Scientist: The target is a peptidyl-prolyl cis-trans isomerase from Gammaproteobacteria: MPNYLKILLYFCFLVNTFHLNAKEEVKLRGESIQPDDLFPRIQLDTTAGNIIVELDRLRAPITSNNFLYYVVNGSYDGTIFHRVVKDFVVQGGGYNELFTERKSEGTIFNESGNGLKNEMFTIAMARENDPHSSMRQFYFNMSDNDNLDPGRSWGYTVFGNVTEGEDILELIANTKVHRHEELDWDDVPVRPIFLKKATLLKPEL

The starting binder is a nanobody: DVQLVESGGGLVQPGGSLRLSCAASESISGIYYLAWYRQGPGEQRELVAVITRSGRSAYADSVKGRFTISRDNAKNMVYLLMSNLRPEDTAVYYCNRVGYEPWGQGTQVTVSS

Backbone model:
Amino acid sequence: MPNYLKILLYFCFLVNTFHLNAKEEVKLRGESIQPDDLFPRIQLDTTAGNIIVELDRLRAPITSNNFLYYVVNGSYDGTIFHRVVKDFVVQGGGYNELFTERKSEGTIFNESGNGLKNEMFTIAMARENDPHSSMRQFYFNMSDNDNLDPGRSWGYTVFGNVTEGEDILELIANTKVHRHEELDWDDVPVRPIFLKKATLLKPEL
Amino acid sequence: DVQLVESGGGLVQPGGSLRLSCAASESISGIYYLAWYRQGPGEQRELVAVITRSGRSAYADSVKGRFTISRDNAKNMVYLLMSNLRPEDTAVYYCNRVGYEPWGQGTQVTVSS
């Protein structure tokens, strides 16, 4: 039995591509991007339609700034939602359609104690077992996922919520999935669903 | 490059107050996000409060309504005013620029009767 079935909340990473830099000097990425916009809005143009998320930069400043960095640099553009689990999560941001891993800028501190819960239509950071192992992959909660919230152990950091395109996310969540044989990954969309472009919107006020 | 030095900790009774100070070696006026963190015995370091360059602030649920973060750009200081302290607030408190890996020594706060 492959042990990947017990990792519903973890990344399906290729082991040979992660590097934890023990002495990363400074992780200040994204802090200068529209720095007075504390609830920045991101438009996600997907093959299924458009989604708008609003980030909570006050409760999740490290996480939000990290996400903004990837957005503004075009680093999410052309990635896929590579893992879709109906009534659970829609996960993406790590791979292109050839399952080539996009460059990550290193790990970030886990902000899951911020009071935001993994409720339906929130956006949160994927990670490995180490609570401080989030890098670039994110997921949408497609249910109220209480088991992802902090308690006896660290949770998964929620850093925003969907404000438009809930119906688009439902379409993505109901896509046909299969097991990707070469990667031995479950829950992979049969037809790739692209995040074609992520755009930071101008502040409204 | 900026060094942040915490002070103002001590022993205090439950219900008491303390003001923590964080002195910066350089101007903080250009730093977008400054924060206080804490680490209790056998626990991981956690975010307590954050303050933006413009003075907006947010707090962990466990301290909301009891703690106040502030910054004085002219004096290069960050403060944490803690009131109605509880034994569970016992921790080493750290001040840092959000996302900055090097940590100071911190300042110990002990809430005990």

Where does it sit?

Colleague: Numbering each chain sequentially, it covers the target's helical Pro61 and Ile62 and nearby loops, which mix hydrophobic Val26, Leu28, Pro35 and Leu38 with charged Glu31 and Arg57. All three CDRs and some framework take part. Every structure and outcome here is computed, not measured.

Scientist: What about serine in place of Tyr32 in CDR1, with tyrosine in place of Val98 and glutamate in place of Gly99 in CDR3?

Colleague: Predicted binding is reduced. Originally, Tyr32 lies against the target's Glu31, Ser32 and Pro35, Val98 meets its Pro61 and Ile62, and Gly99 hydrogen-bonds to its Lys27, backbone to backbone. The variant has no reliable placement, and no single swap can be blamed.

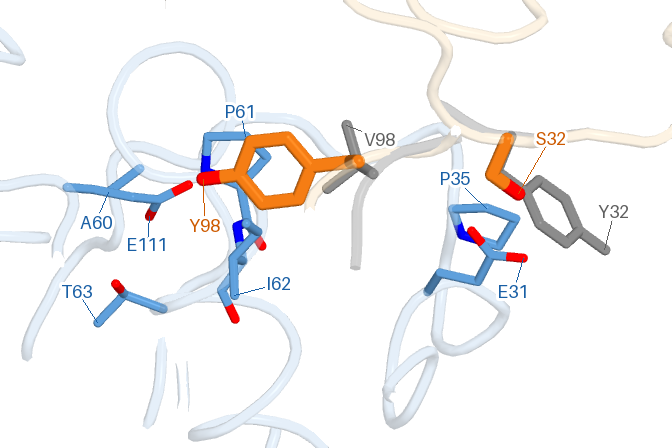
Serine in place of Tyr32 and tyrosine in place of Val98, overlaid on the earlier pose near target Glu31, Pro35 and Pro61, with old side chains gray, new ones orange and target residues blue. In every panel, a dashed line is a polar contact in that particular model; the discussion ignores those that don't recur across predictions.

Scientist: And just isoleucine in place of Val98?

Colleague: It ranks lower. Isoleucine keeps valine's hydrophobic, beta-branched character, yet the model cannot dock it confidently. Its extra carbon may fit awkwardly against the target's Pro61 and Ile62.

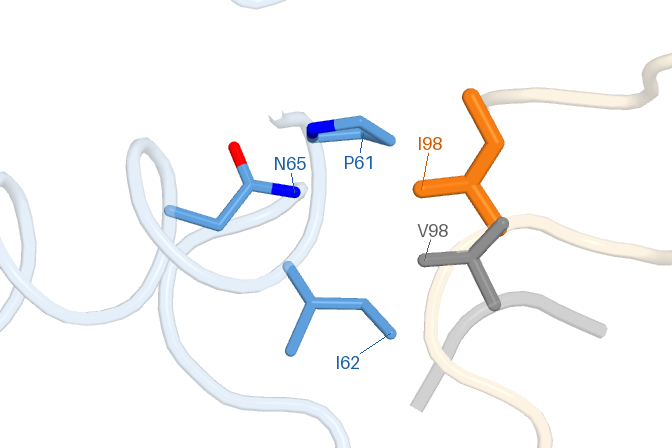
Isoleucine in place of Val98, by target Pro61, Ile62 and Asn65.

Scientist: Valine in place of Tyr32, with alanine in place of Ser57 in CDR2?

Colleague: The modelled interaction gets weaker. The ring that covers the target's Glu31, Ser32 and Pro35 is gone, while Ser57 has no lasting contact to lose. The new pose is uncertain, so the starting nanobody remains the working design.

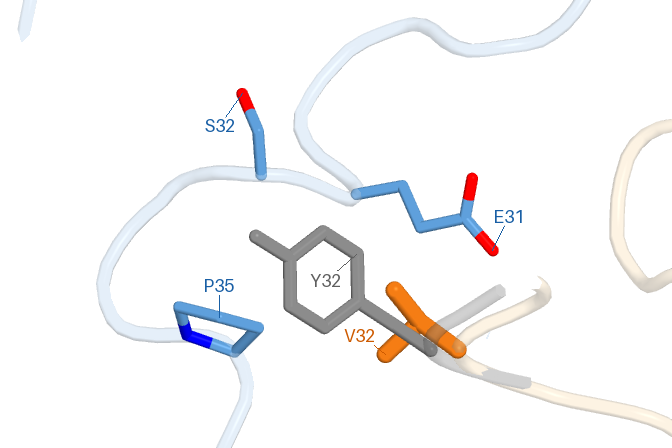
Valine in place of Tyr32, by target Glu31, Ser32 and Pro35.

Scientist: Suppose we combine phenylalanine in place of Tyr33 in CDR1, alanine in place of Ser57 and leucine in place of Val98.

Colleague: Predicted binding is greatly improved. Phe33 gives up tyrosine's hydrogen bonds to the target's Arg57 and Pro35 backbone, but still rests on Glu31 and Arg57 and now reaches Pro61. Leu98 keeps the target's Pro61 and Ile62, and Ala57 grazes its Leu58.

The pose also shifts. Binder Tyr37 meets target Phe109, binder Gln44 hydrogen-bonds to target His132, and target Arg59 trades a salt bridge with binder Asp61 for contact with Ala58. Better hydrophobic fit may be the reason, though no swap is isolated. All three enter the working design.

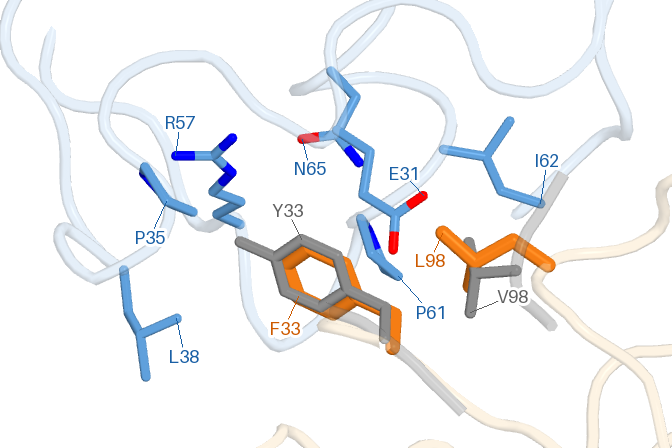
Phenylalanine in place of Tyr33 and leucine in place of Val98, by target Arg57, Pro61 and Ile62.

Scientist: How about glutamate in place of Phe33 and histidine in place of Arg53 in CDR2?

Colleague: That ranks far lower, with no dependable pose. Glutamate puts a negative charge where the ring meets the target's Glu31 and Pro61, and mostly neutral histidine is a poor substitute in Arg53's salt bridge to target Asp36. Either could hurt.

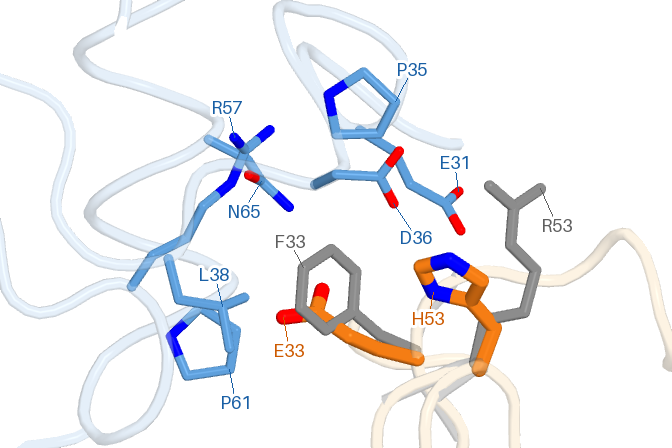
Glutamate in place of Phe33 and histidine in place of Arg53, overlaid on the earlier pose near target Glu31, Asp36 and Pro61.

Scientist: What does valine in place of Tyr32 do alone?

Colleague: Here it is predicted to weaken binding sharply. Val32 touches the target's Glu31 and makes a backbone hydrogen bond to it, but loses Ser32 and Pro35. Binder Arg97 also leaves target Leu28. In this setting, the smaller side chain seems to cover too little.

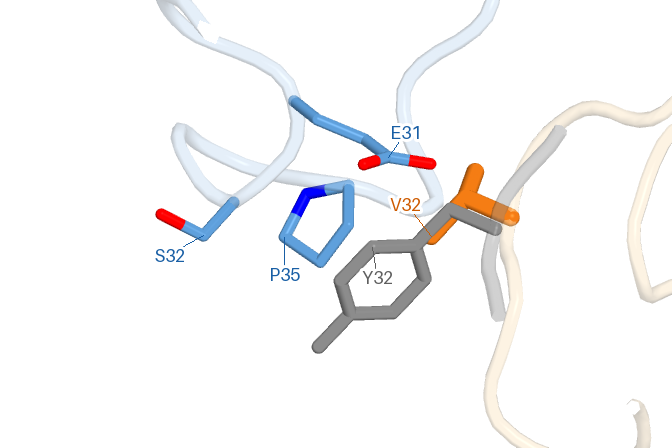
Valine in place of Tyr32, near target Glu31, Ser32 and Pro35.

Scientist: Asparagine in place of Ser54 in CDR2, plus serine in place of Gly99?

Colleague: The modelled interaction gets stronger. Neither old residue has a steady contact in the working design. Asn54 now hydrogen-bonds to the target's Asp36, a natural partner for an amide, and Ser99 brushes its Ile62. The bond is a plausible cause, but the swaps come together, and both are carried forward.

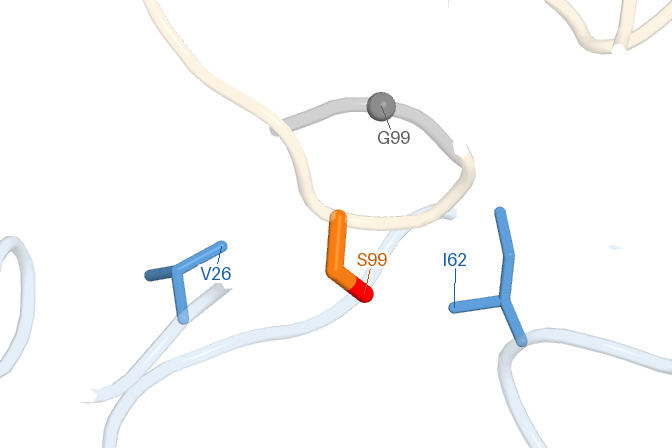
Serine in place of Gly99, with the old binder overlaid on the new pose near target Val26 and Ile62.

Scientist: Consider arginine in place of Tyr32, tryptophan in place of Phe33 and histidine in place of Arg97 in CDR3.

Colleague: That variant is predicted to bind much worse and finds no clear position. Arg97 only skims the target's Glu31 at this stage, whereas both CDR1 rings are well engaged. Tryptophan might crowd Phe33's place among the target's Glu31, Leu38, Arg57 and Pro61.

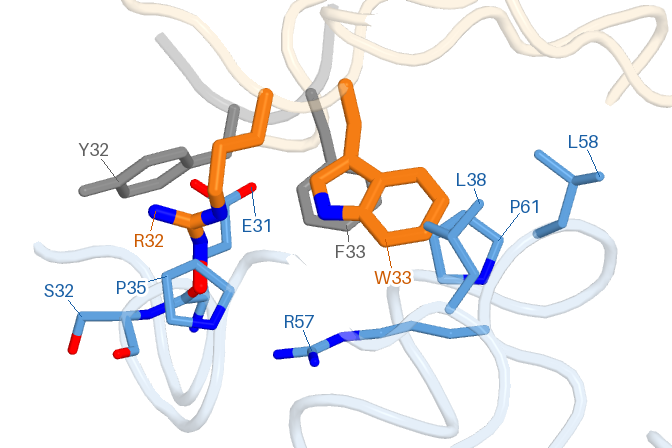
Arginine in place of Tyr32 and tryptophan in place of Phe33, by target Glu31, Pro35 and Arg57.

Scientist: And arginine in place of Tyr32 by itself?

Colleague: Predicted binding is again greatly reduced, and the placement is unreliable. The target's Glu31 might seem to invite a positive charge, but a long, charged side chain probably suits neighbouring Pro35 poorly.

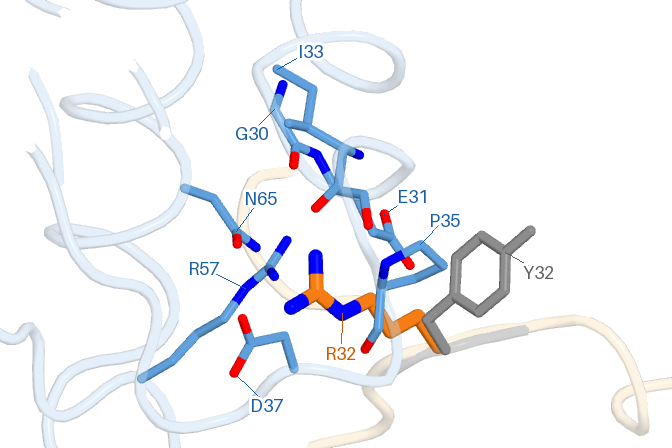
Arginine in place of Tyr32, overlaid on the earlier pose near target Glu31, Pro35 and Arg57.

Scientist: Within CDR2, glutamate in place of Thr52 and phenylalanine in place of Ala57?

Colleague: The pair ranks far lower and yields no convincing complex. Thr52 sits against the target's Leu38, an unpromising partner for a carboxylate. Ala57 just reaches its Leu58, where a ring may not fit.

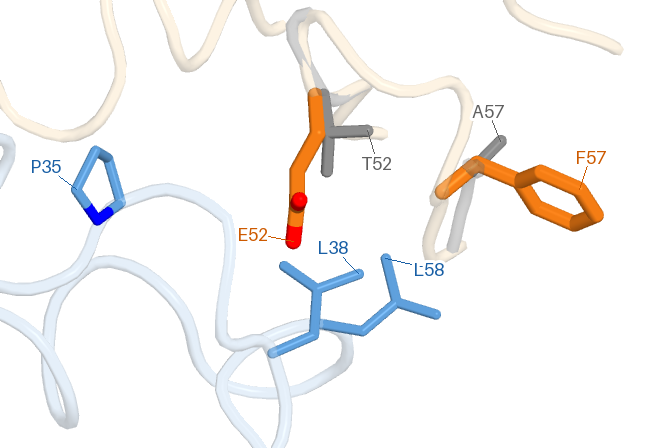
Glutamate in place of Thr52 and phenylalanine in place of Ala57, overlaid on the earlier pose near target Leu38 and Leu58.

Scientist: What about serine in place of Thr52, lysine in place of Arg56 in CDR2, and leucine in place of Tyr100 in CDR3?

Colleague: The modelled interaction gets much weaker. Packing of Thr52 on the target's Leu38, and of Arg56 on its Leu38 and Leu58, gives way to glancing contacts around Asp36. Leu100 loses tyrosine's faint touch on target Lys27. Framework Gln44 and Arg45 also release the target's Pro131, His132 and Phe109. The smaller side chains apparently loosen the whole interface.

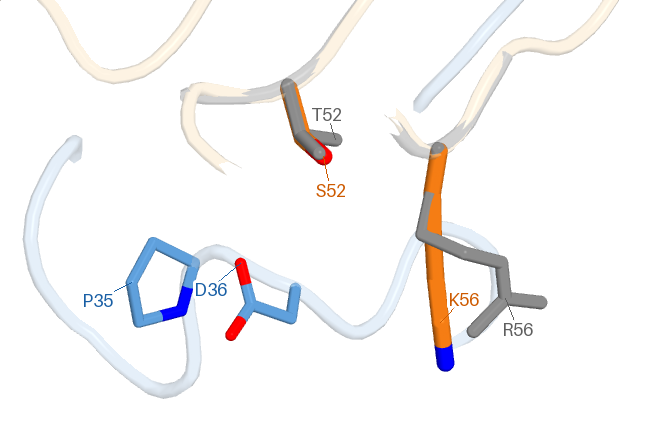
Serine in place of Thr52 and lysine in place of Arg56, with the old binder overlaid on the new pose near target Pro35 and Asp36.

Scientist: Take valine in place of Tyr32 on the present working design.

Colleague: Predicted binding is greatly improved, and the swap is kept. Val32 holds both Glu31 and Pro35 of the target, though it drops Ser32, and binder Trp103 leaves target Phe109. Before Asn54 and Ser99 arrived, this same swap lost Pro35. They may help seat the valine, but the contacts don't explain so large a gain.

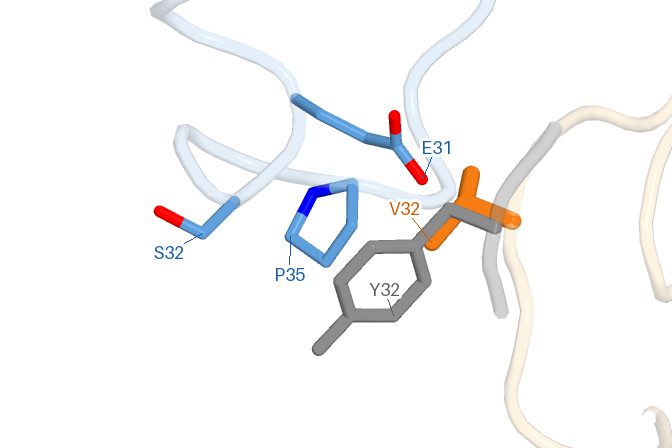
Valine in place of Tyr32, alongside target Glu31, Ser32 and Pro35.

Scientist: Aspartate in place of Tyr100?

Colleague: It ranks far lower. By now Tyr100 rests on the target's Val26 and Leu28, while aspartate only brushes its Thr107 and Phe109. A short, charged group is presumably poor cover for that hydrophobic patch.

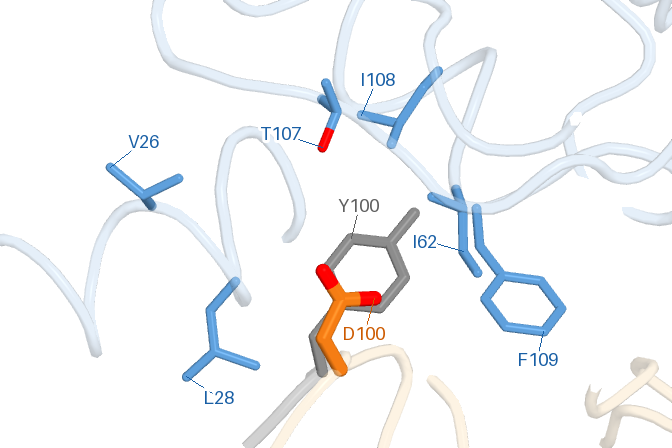
Aspartate in place of Tyr100, by target Val26, Leu28, Thr107 and Phe109.

Scientist: Histidine in place of Val32, with valine in place of Ala57?

Colleague: These are predicted to weaken binding considerably. Yet His32 keeps the target's Glu31 and Pro35, both His32 and Phe33 gain backbone hydrogen bonds to Glu31, and Val57 grazes target Leu58 as alanine does. The contacts leave the drop unexplained.

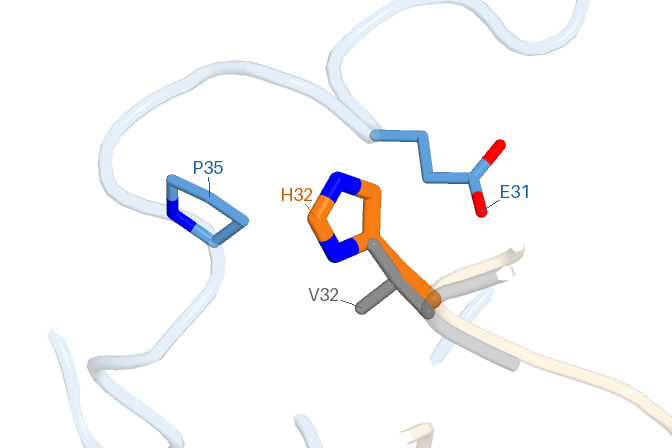
Histidine in place of Val32, by target Glu31 and Pro35.

Scientist: Arginine in place of Ala57, tyrosine in place of Arg97 and isoleucine in place of Tyr100?

Colleague: The variant is predicted to bind far worse, without a trustworthy pose. Arg97 now forms a salt bridge with the target's Glu31, which tyrosine cannot do. Removing the ring from the target's Val26 and Leu28, or adding bulk beside its Leu58, could also contribute.

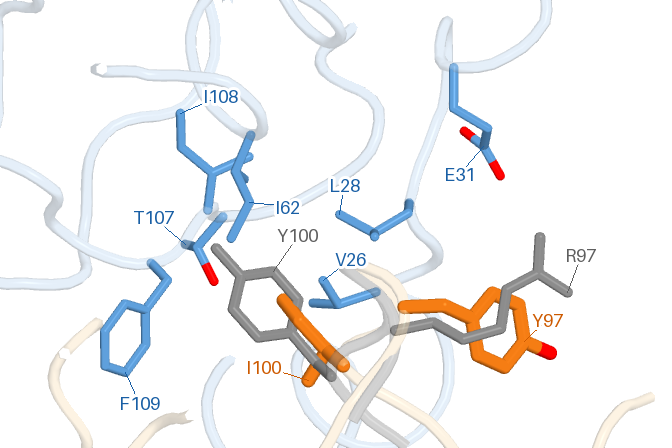
Tyrosine in place of Arg97 and isoleucine in place of Tyr100, by target Val26, Leu28 and Glu31.

Scientist: Leucine in place of Phe33, tyrosine in place of Arg56 and lysine in place of Arg97?

Colleague: Predicted binding is heavily reduced, and no pose stands out. Lysine keeps the charge facing the target's Glu31, but changes its geometry. The other swaps alter the packing around the target's Leu38, Leu58 and Pro61, so the cause stays open.

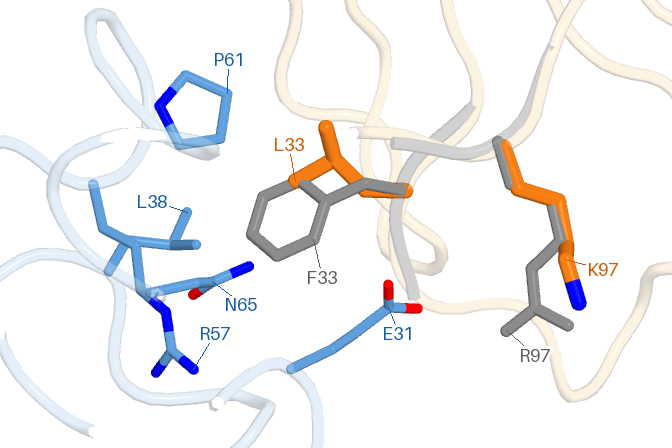
Leucine in place of Phe33 and lysine in place of Arg97, overlaid on the earlier pose near target Glu31, Leu38 and Pro61.

Scientist: And tyrosine in place of Phe33?

Colleague: Restoring the original residue ranks far lower and leaves the docking uncertain. Tyrosine makes hydrogen bonds in the starting pose, but with the ring now among the target's Glu31, Leu38, Arg57 and Pro61, its hydroxyl may no longer have room.

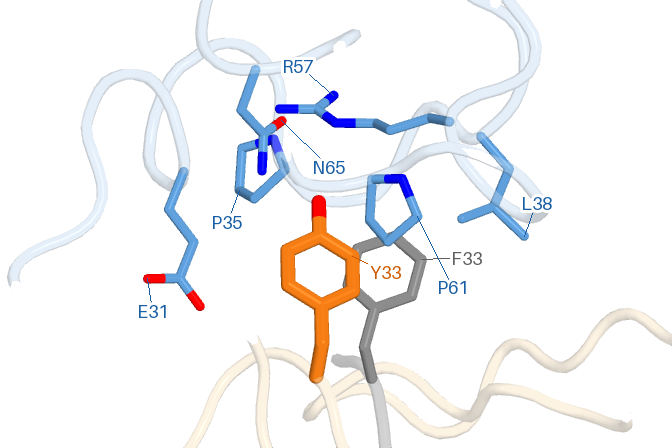
Tyrosine in place of Phe33, by target Glu31, Leu38, Arg57 and Pro61.

Scientist: Which design ranks highest overall?

Colleague: The one carrying Val32, Phe33, Asn54, Ala57, Leu98 and Ser99. It is predicted to bind far better than the start, with a confidently modelled interface: DVQLVESGGGLVQPGGSLRLSCAASESISGIVFLAWYRQGPGEQRELVAVITRNGRAAYADSVKGRFTISRDNAKNMVYLLMSNLRPEDTAVYYCNRLSYEPWGQGTQVTVSS

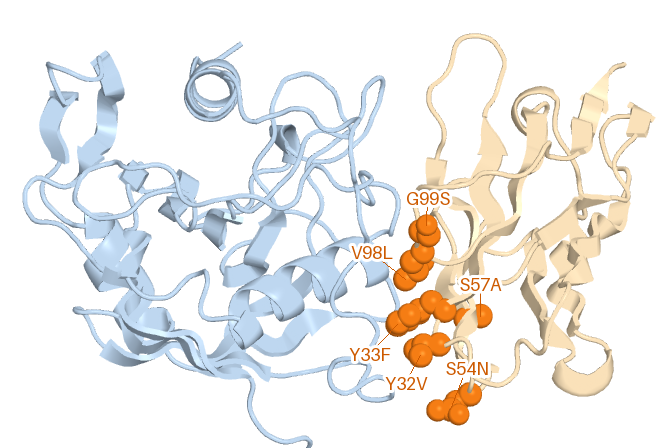
The final complex, with the target pale blue, the binder pale orange and side chains that differ from the start as orange spheres.

Scientist: So what does this target want?

Colleague: The predictions favor a hydrophobic centre, with binder Phe33 and Leu98 around target Pro61, and Tyr100 over target Val26 and Leu28. Binder Thr52 and Arg56 cover target Leu38, while framework Tyr37, Arg45 and Leu47 meet target Phe109. The target's acids take positive or hydrogen-bonding partners: binder Arg97 for Glu31, and Arg53 and Asn54 for Asp36. Support for many of these comes only from contacts and combined swaps.

Compact valine is favored at binder position 32, but only with Asn54 and Ser99 present. The predictions argue against arginine there, aspartate at 100, tyrosine at 33 in the final setting and, less directly, bulk at 57. Even one added hydroxyl can matter, so each swap needs judging in the design that will carry it.